Interviewer: The binder covers a mostly helical surface of a DUF7793 domain-containing protein from Polyangium, where nonpolar side chains lie among lysines and arginines.

The target sequence is: MDSPQNPAHLDLTYEEDLLVVRLAGHYDLEVELCVQRARDAIEATYGYRLILLDARKIGTVTPEARKTMVTWSRGRKAPSAIAMFGANFSGMTLAKMVLSAVRVLSKRPMRFEFFETEAAARAWLGERREDLRKLVP

The starting minibinder is: NEDEREDRLVKLILRYLKWLIDEFPDDIDKEEIYETFESAMKDMGVSPDQPPKLFRKLERYVEKRFN

The predicted pose of the binder on its target:
Amino acid sequence: MDSPQNPAHLDLTYEEDLLVVRLAGHYDLEVELCVQRARDAIEATYGYRLILLDARKIGTVTPEARKTMVTWSRGRKAPSAIAMFGANFSGMTLAKMVLSAVRVLSKRPMRFEFFETEAAARAWLGERREDLRKLVP
Amino acid sequence: NEDEREDRLVKLILRYLKWLIDEFPDDIDKEEIYETFESAMKDMGVSPDQPPKLFRKLERYVEKRFN
């Protein structure tokens, strides 16, 4: 029996300091816990989190995942920048609500922005990378 | 209709804030709730002239939950 590395609908890759998360289907607790481990890893290495979210095929974000994300974020010290692209109206609305709460409750520098394309998201993250590197001791 | 769309968005924000208050009752103060409301309104592009009724609905709920 194969041990799954990630849920079948989650693709996590690293491009140096950039965590790339490609989502297909529901963002449930299992997905959130996997993404948390990845966020912990880049934070431990770089002292900041730079994240690209591919939300073209995202489904519902479950209540448990939302709660866990907020709880995790309150305990973090590192600054972050998150770019999401490709979400439809419903997905973008939910993500904005969740990320707004995370931003307020984290009490650390956090920027997030929404884009139609991956290229626009990546360009924005490139600019934010320089901002984040200035905040790391 | 843009006014009706904004009204629906504000109601969704209020529903989400109630969820947040209920899930984190010991960890969230009034200031954080109002900051989250304003942040979400801005992020969704909702007019800064949002209907006073809905903001007062938030205020009443917050005062009831936090004395």
């Amino acid at each position: 029996m194969d041990s799954p590395q990630n849920p079948a609908h989650l693709d996590l890759t690293y491009e140096e300091d950039l965590l790339v998360v490609r989502l297909a289907g529901h963002y449930d607790l299992e997905v959130e816990l996997c993404v948390q481990r990845a966020r912990d890893a880049i934070e431990a290495t770089y002292g900041y989190r730079l994240i690209l979210l591919d939300a073209r095929k995202i489904g519902t974000v479950t209540p448990e995942a939302r709660k866990t994300m907020v709880t995790w974020s309150r305990g973090r010290k590192a600054p972050s920048a998150i770019a999401m692209f490709g979400a439809n109206f419903s997905g973008m609305t939910l993500a904005k609500m969740v990320l707004s709460a995370v931003r307020v409750l984290s009490k650390r520098p956090m920027r997030f922005e929404f884009f139609e394309t991956e290229a626009a998201a990546r360009a924005w993250l490139g600019e934010r990378r320089e901002d984040l590197r200035k905040l790391v001791p | 209709n843009e006014d009706e769309r904004e009204d629906r968005l504000v109601k969704l924000i209020l529903r989400y804030l109630k969820w947040l208050i209920d899930e984190f009752p010991d960890d969230i103060d009034k200031e954080e709730i109002y900051e989250t409301f304003e942040s979400a309104m801005k992020d969704m592009g909702v007019s800064p002239d949002q209907p006073p009724k809905l903001f007062r609905k938030l205020e009443r709920y917050v005062e009831k939950r936090f004395n």

What kind of evidence are we discussing?

Designer: Every structure and binding effect here is predicted, and none is measured. Each step mutates the reference, meaning the best binder so far, and is compared with it.

Interviewer: We begin in the binder's first helix with Y16H and L20F. Y16 rests on target M97 and V98, and L20 on target L105. Does the binder hold on any differently?

Designer: Yes, it is predicted to lose hold. The variant has no reliable placement, so contacts cannot explain why. The starting design remains the reference.

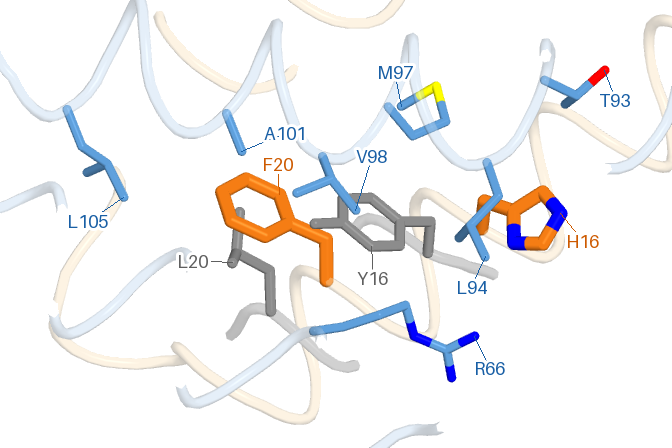
Y16H and L20F near target M97, V98 and L105, with old side chains gray, new ones orange and target residues blue. Only one of the repeated predictions is pictured each time, with dashes for its possible hydrogen bonds; the text counts only contacts that most of the models share.

Interviewer: Next come E23D and F24N. E23 forms a salt bridge with target K67, and F24, in the following loop, lies against target K67 and V70. Is this a poorer binder?

Designer: Yes, poorer in the prediction, with an uncertain position. Aspartate may fall short of the lysine, and asparagine offers little nonpolar surface.

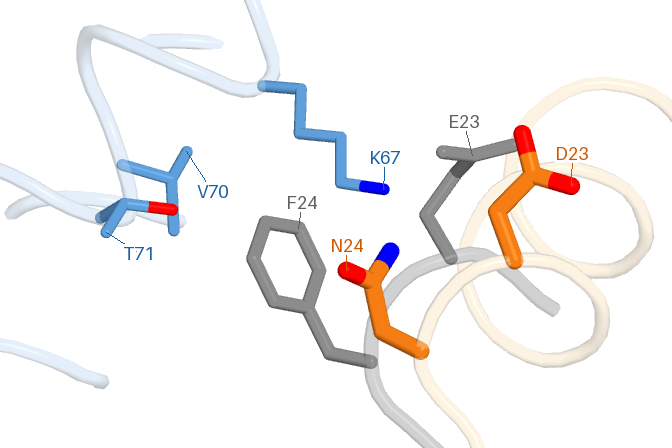
E23D and F24N with target K67, V70 and T71.

Interviewer: Take L9Q with the second-helix mutations E31K, A40F and D43V. L9 grazes target F89 and T93, E31 has no steady partner, and A40 brushes target S100. D43 meets target K96 and F112, hydrogen-bonds to K96 and S100, and pairs with R103. Is binding impaired?

Designer: Not at all; predicted binding is enhanced, and all four enter the reference. F40 covers target M97, S100 and A101, V43 leans on target K96, and Q9 and K31 make no lasting contact. Burying the ring may outweigh the lost polar bonds, though no mutation is isolated.

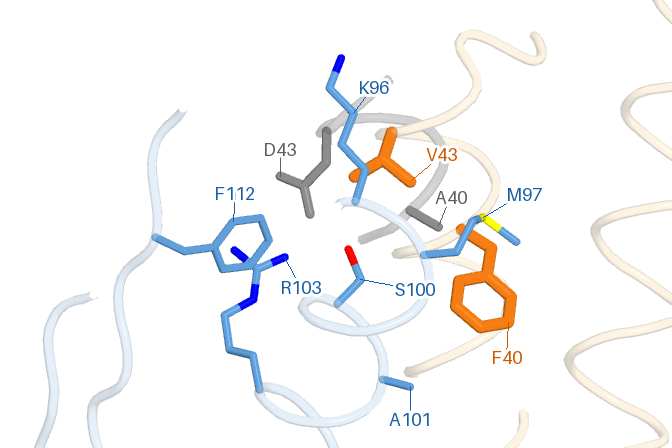
A40F and D43V with target K96, M97, S100 and R103.

Interviewer: With L12A and F24L, the old side chains touch target M97 and target K67 and V70, respectively. Does the hold change?

Designer: Yes, the modelled hold is far weaker, with no dependable pose. Both side chains shrink, which could leave gaps in the packing.

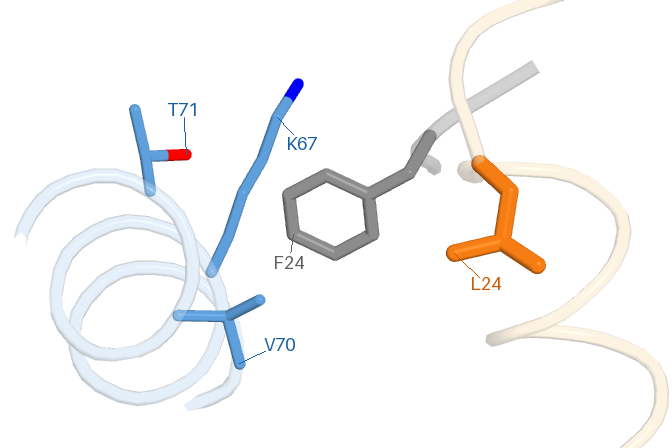
F24L with target K67, V70 and T71.

Interviewer: Consider Y16S and E23Q. Y16 now contacts target R66, L94 and M97, while E23 bridges to target K67. Is this variant poorer?

Designer: Yes, it is expected to bind less well. Its contacts are unresolved, but losing the ring, the charge or both could be responsible.

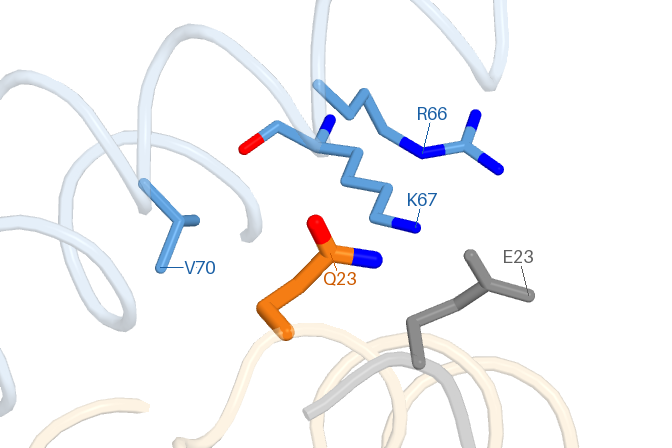
E23Q with target R66, K67 and V70.

Interviewer: In the loop we have D27Y and I28M. D27 makes a backbone hydrogen bond with target R74, and I28 sits against target L105. Do they impair binding?

Designer: Yes, computed binding is impaired, and no clear arrangement emerges. Removing a negative charge beside an arginine is one possible cost.

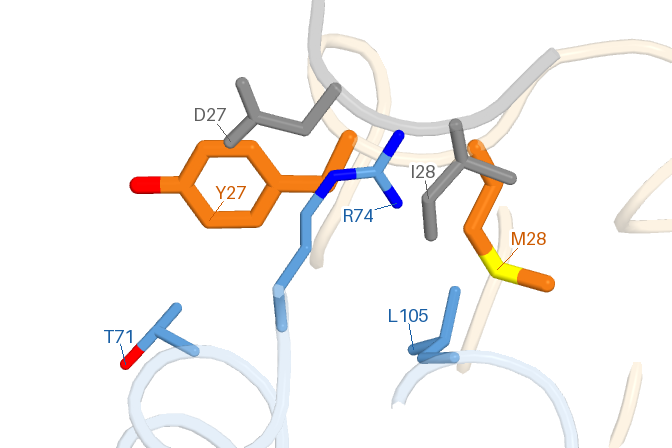
D27Y and I28M with target T71, R74 and L105.

Interviewer: Now I13L, L20N, F24L and E32Y. I13 skims target M97, L20 skims target A101 and L105, and F24 meets target K67 and V70. E32 pairs with target R74 and K107 and touches L105. Any difference in hold?

Designer: Yes, a large predicted loss, without a trustworthy pose. A polar asparagine beside nonpolar surface and the removal of two salt bridges are both plausible causes.

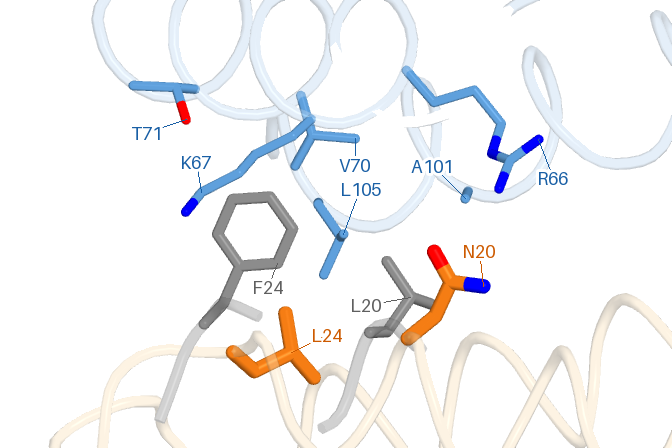
L20N and F24L with target K67, V70, A101 and L105.

Interviewer: What about L12W and E35F? L12 rests on target M97, and E35 only just reaches target V104 and K107. Is the binder poorer?

Designer: Yes, far poorer by prediction. Tryptophan may be too bulky here, although the variant cannot be placed well enough to tell.

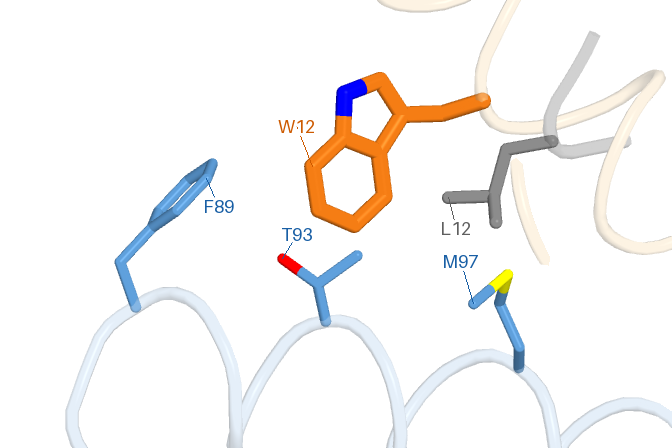
L12W with target F89, T93 and M97.

Interviewer: Y16H and L20F come up again, on the present reference. Y16 contacts target R66, L94 and M97, and L20 lightly touches target A101 and L105. Is binding impaired?

Designer: No, modelled binding is enhanced, and both are kept. The binder shifts, placing H16 on target T93 and M97, and F20 on target M97 and A101. Binder E23 leaves target K67 for P63. The same pair hurts the starting design, so its value appears to depend on the intervening mutations, perhaps through F40 packing around the same methionine.

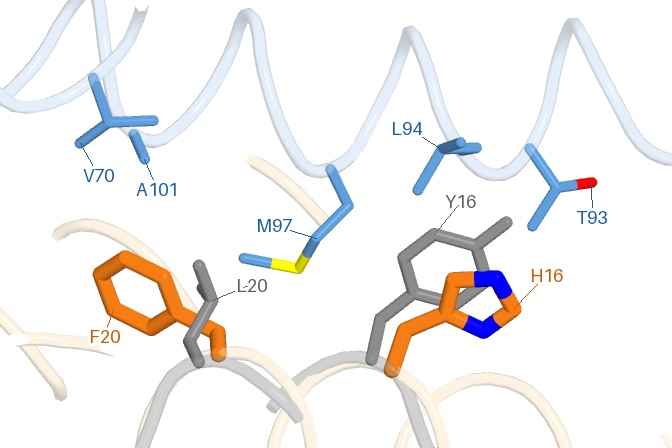
Y16H and L20F with target T93, M97 and A101.

Interviewer: This step combines F20Y, F24E, I28Y and E32F. F20 lies on target M97 and A101, while F24 and I28 graze target K67 and R74, respectively. E32 bridges to target R74 and touches L105. Does it hold differently?

Designer: Yes, it is predicted to hold far less well, and its placement is unclear. Burying a hydroxyl at position 20 or crowding the loop might contribute.

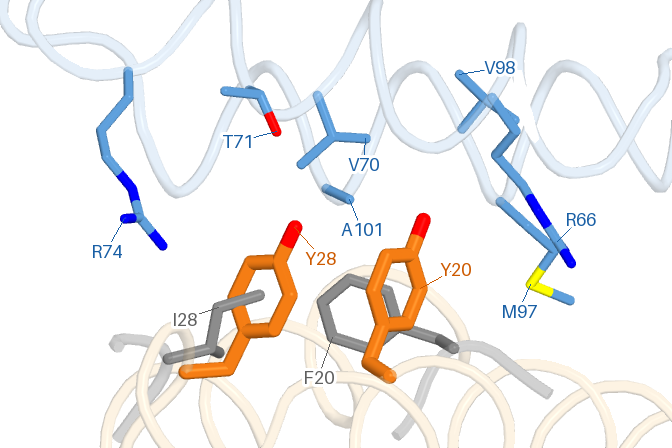
F20Y and I28Y with target V70, R74, M97 and A101.

Interviewer: Then L17I and F40L. L17 touches target M97, and F40 spans target T93, K96 and M97, with a backbone hydrogen bond to S100. Is this a poorer binder?

Designer: Yes, computed binding is much poorer, with no settled pose. Both replacements remain nonpolar, which suggests that shape and size matter around target M97.

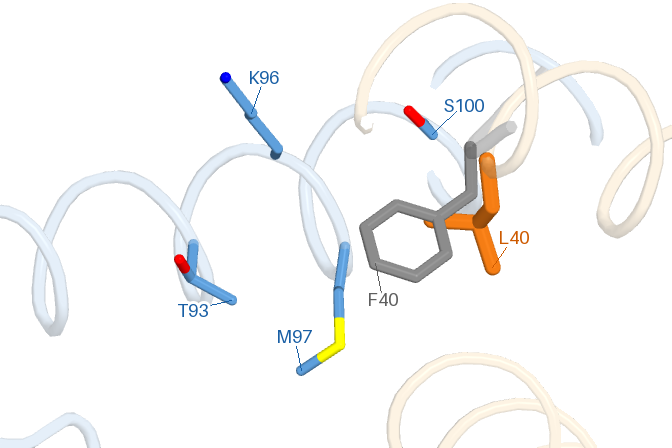
F40L with target T93, K96, M97 and S100.

Interviewer: Next are F20Y, E23P, F24Y and D27S. F20 contacts target M97 and A101, and F24 brushes target K67. E23 touches target P63 and pairs with R66, while D27 pairs with target R74. Is binding impaired?

Designer: Yes, severely in the prediction. The new contacts are unknown, but proline could distort the helix end, and two salt bridges lose their acidic partners.

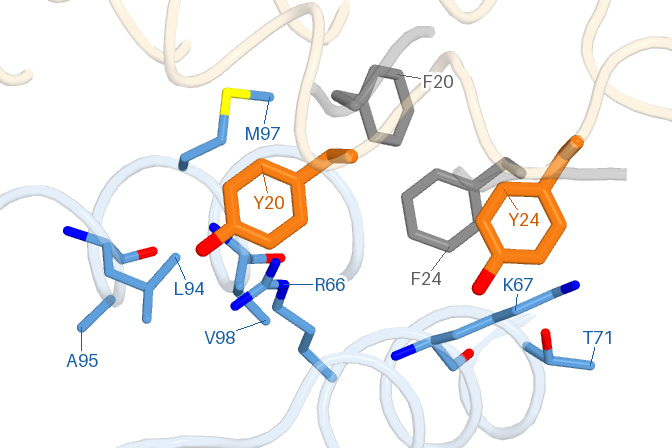
F20Y and F24Y with target R66, K67, M97 and V98.

Interviewer: Suppose we swap in L12I and E23Q. L12 now lies against target F89 and T93, and E23 meets target P63 and bridges to R66. Does the hold change?

Designer: Yes, the predicted hold is far better, and this becomes the reference. I12 keeps target F89, while Q23 rests on target V70 and hydrogen-bonds to the backbone of M97. Binder W19 gains a backbone hydrogen bond with target R66, though binder E32 loses its salt bridge. A neutral amide probably tolerates this nonpolar spot better than a carboxylate. Still, I12 may share the credit, and E23Q loses alongside Y16S on an earlier reference.

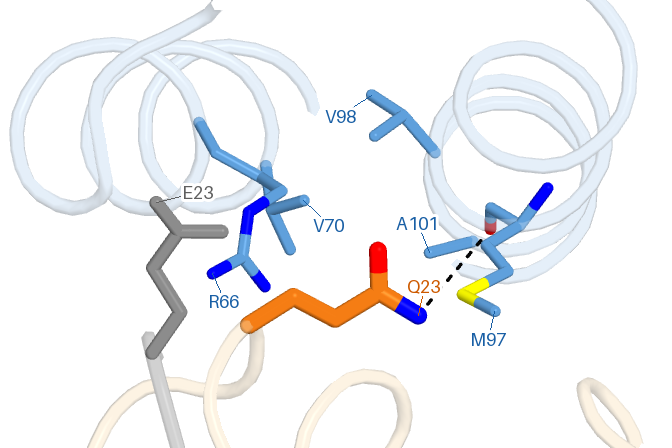
E23Q with target R66, V70 and M97.

Interviewer: In the second helix come E35Q and S39D. E35 leans on target V104, and S39 hydrogen-bonds to target R103. Is this variant poorer?

Designer: No, it is a better binder in the model, and both carry forward. D39 forms a salt bridge with target R103 and a hydrogen bond with S100. Q35 scarcely reaches target V104, which binder T36 now contacts. The new charge pair is a likely contributor, though it is not tested alone.

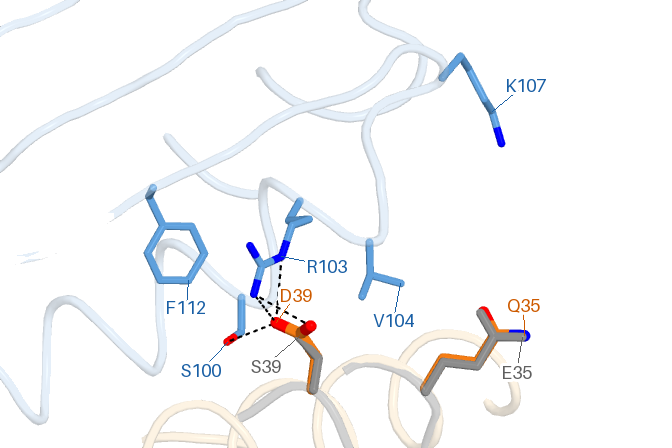
E35Q and S39D with target S100, R103 and V104.

Interviewer: Now F24Q, E32W, T36Q and D39E. F24 sits on target A101, E32 on target L105, and T36 on target S100, A101 and V104. D39 engages target S100 and R103. Is binding impaired?

Designer: Yes, expected binding drops sharply, and no firm placement is found. Three larger side chains may not fit where the second helix approaches the target.

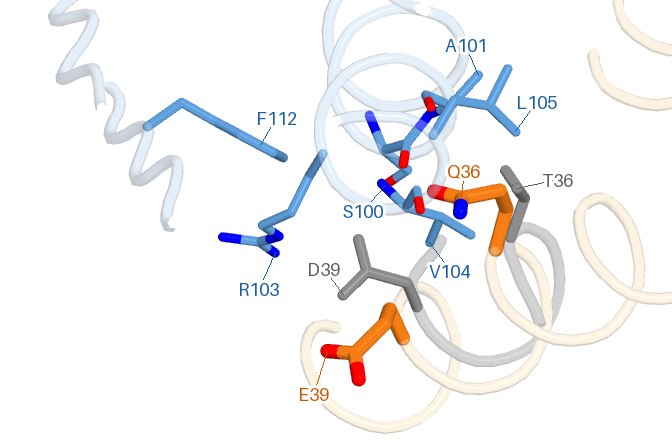
T36Q and D39E with target S100, A101, R103 and V104.

Interviewer: And Q23E with T36S? Q23 touches target V70 and M97 and bonds to the latter's backbone, while T36 contacts target S100, A101 and V104. Does it hold any differently?

Designer: Yes, the predicted hold is far weaker, so neither is kept. E23 touches target P63 instead, and S36 retains only target A101. Binder W19 loses its hydrogen bond, and extra packing by binder H16, F20 and F24 apparently cannot compensate. The restored charge, the missing threonine methyl group or both could explain it.

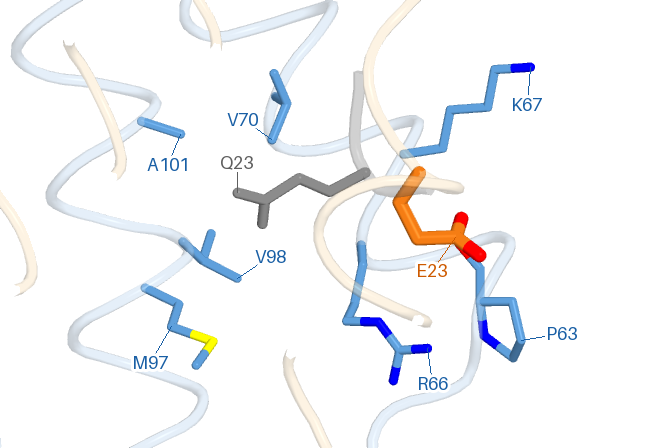
Q23E with target P63, V70 and M97.

Interviewer: Which design is best overall?

Designer: The reference carrying L9Q, L12I, Y16H, L20F, E23Q, E31K, E35Q, S39D, A40F and D43V. It is predicted to bind far better than the start, with a confidently modelled interface.

Its sequence is: NEDEREDRQVKIILRHLKWFIDQFPDDIDKKEIYQTFEDFMKVMGVSPDQPPKLFRKLERYVEKRFN

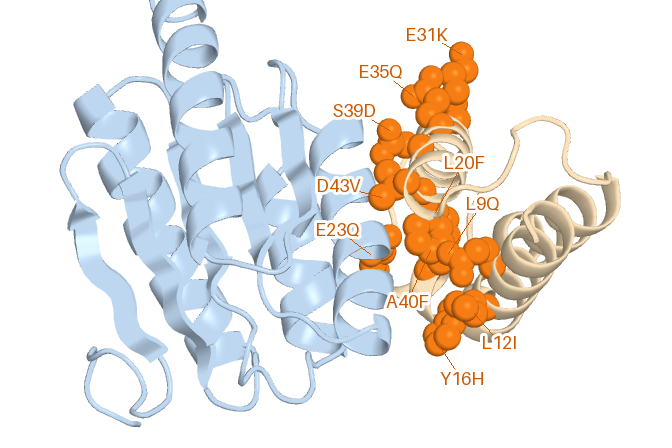
The whole final complex, with the target pale blue, the binder pale orange and side chains that differ from the start as orange spheres.

Interviewer: What does this target want from a binder?

Designer: The predictions favor surrounding target M97 with rings, namely binder H16, F20 and F40, plus a neutral amide at position 23 that reaches its backbone. Binder I12, F24, I28, T36, V43 and M44 extend the packing across the neighbouring surface. At the rim, they favor short acidic side chains, with binder D26, D27 and D39 facing target K67, R74 and R103, respectively.

They disfavor combinations that replace binder F24, shrink F40, alter T36, put asparagine or tyrosine at position 20, place an aromatic ring at 32, or make 12 much smaller or larger. Every step changes several residues, so these preferences are inferred from groups, and each may depend on the surrounding binder sequence.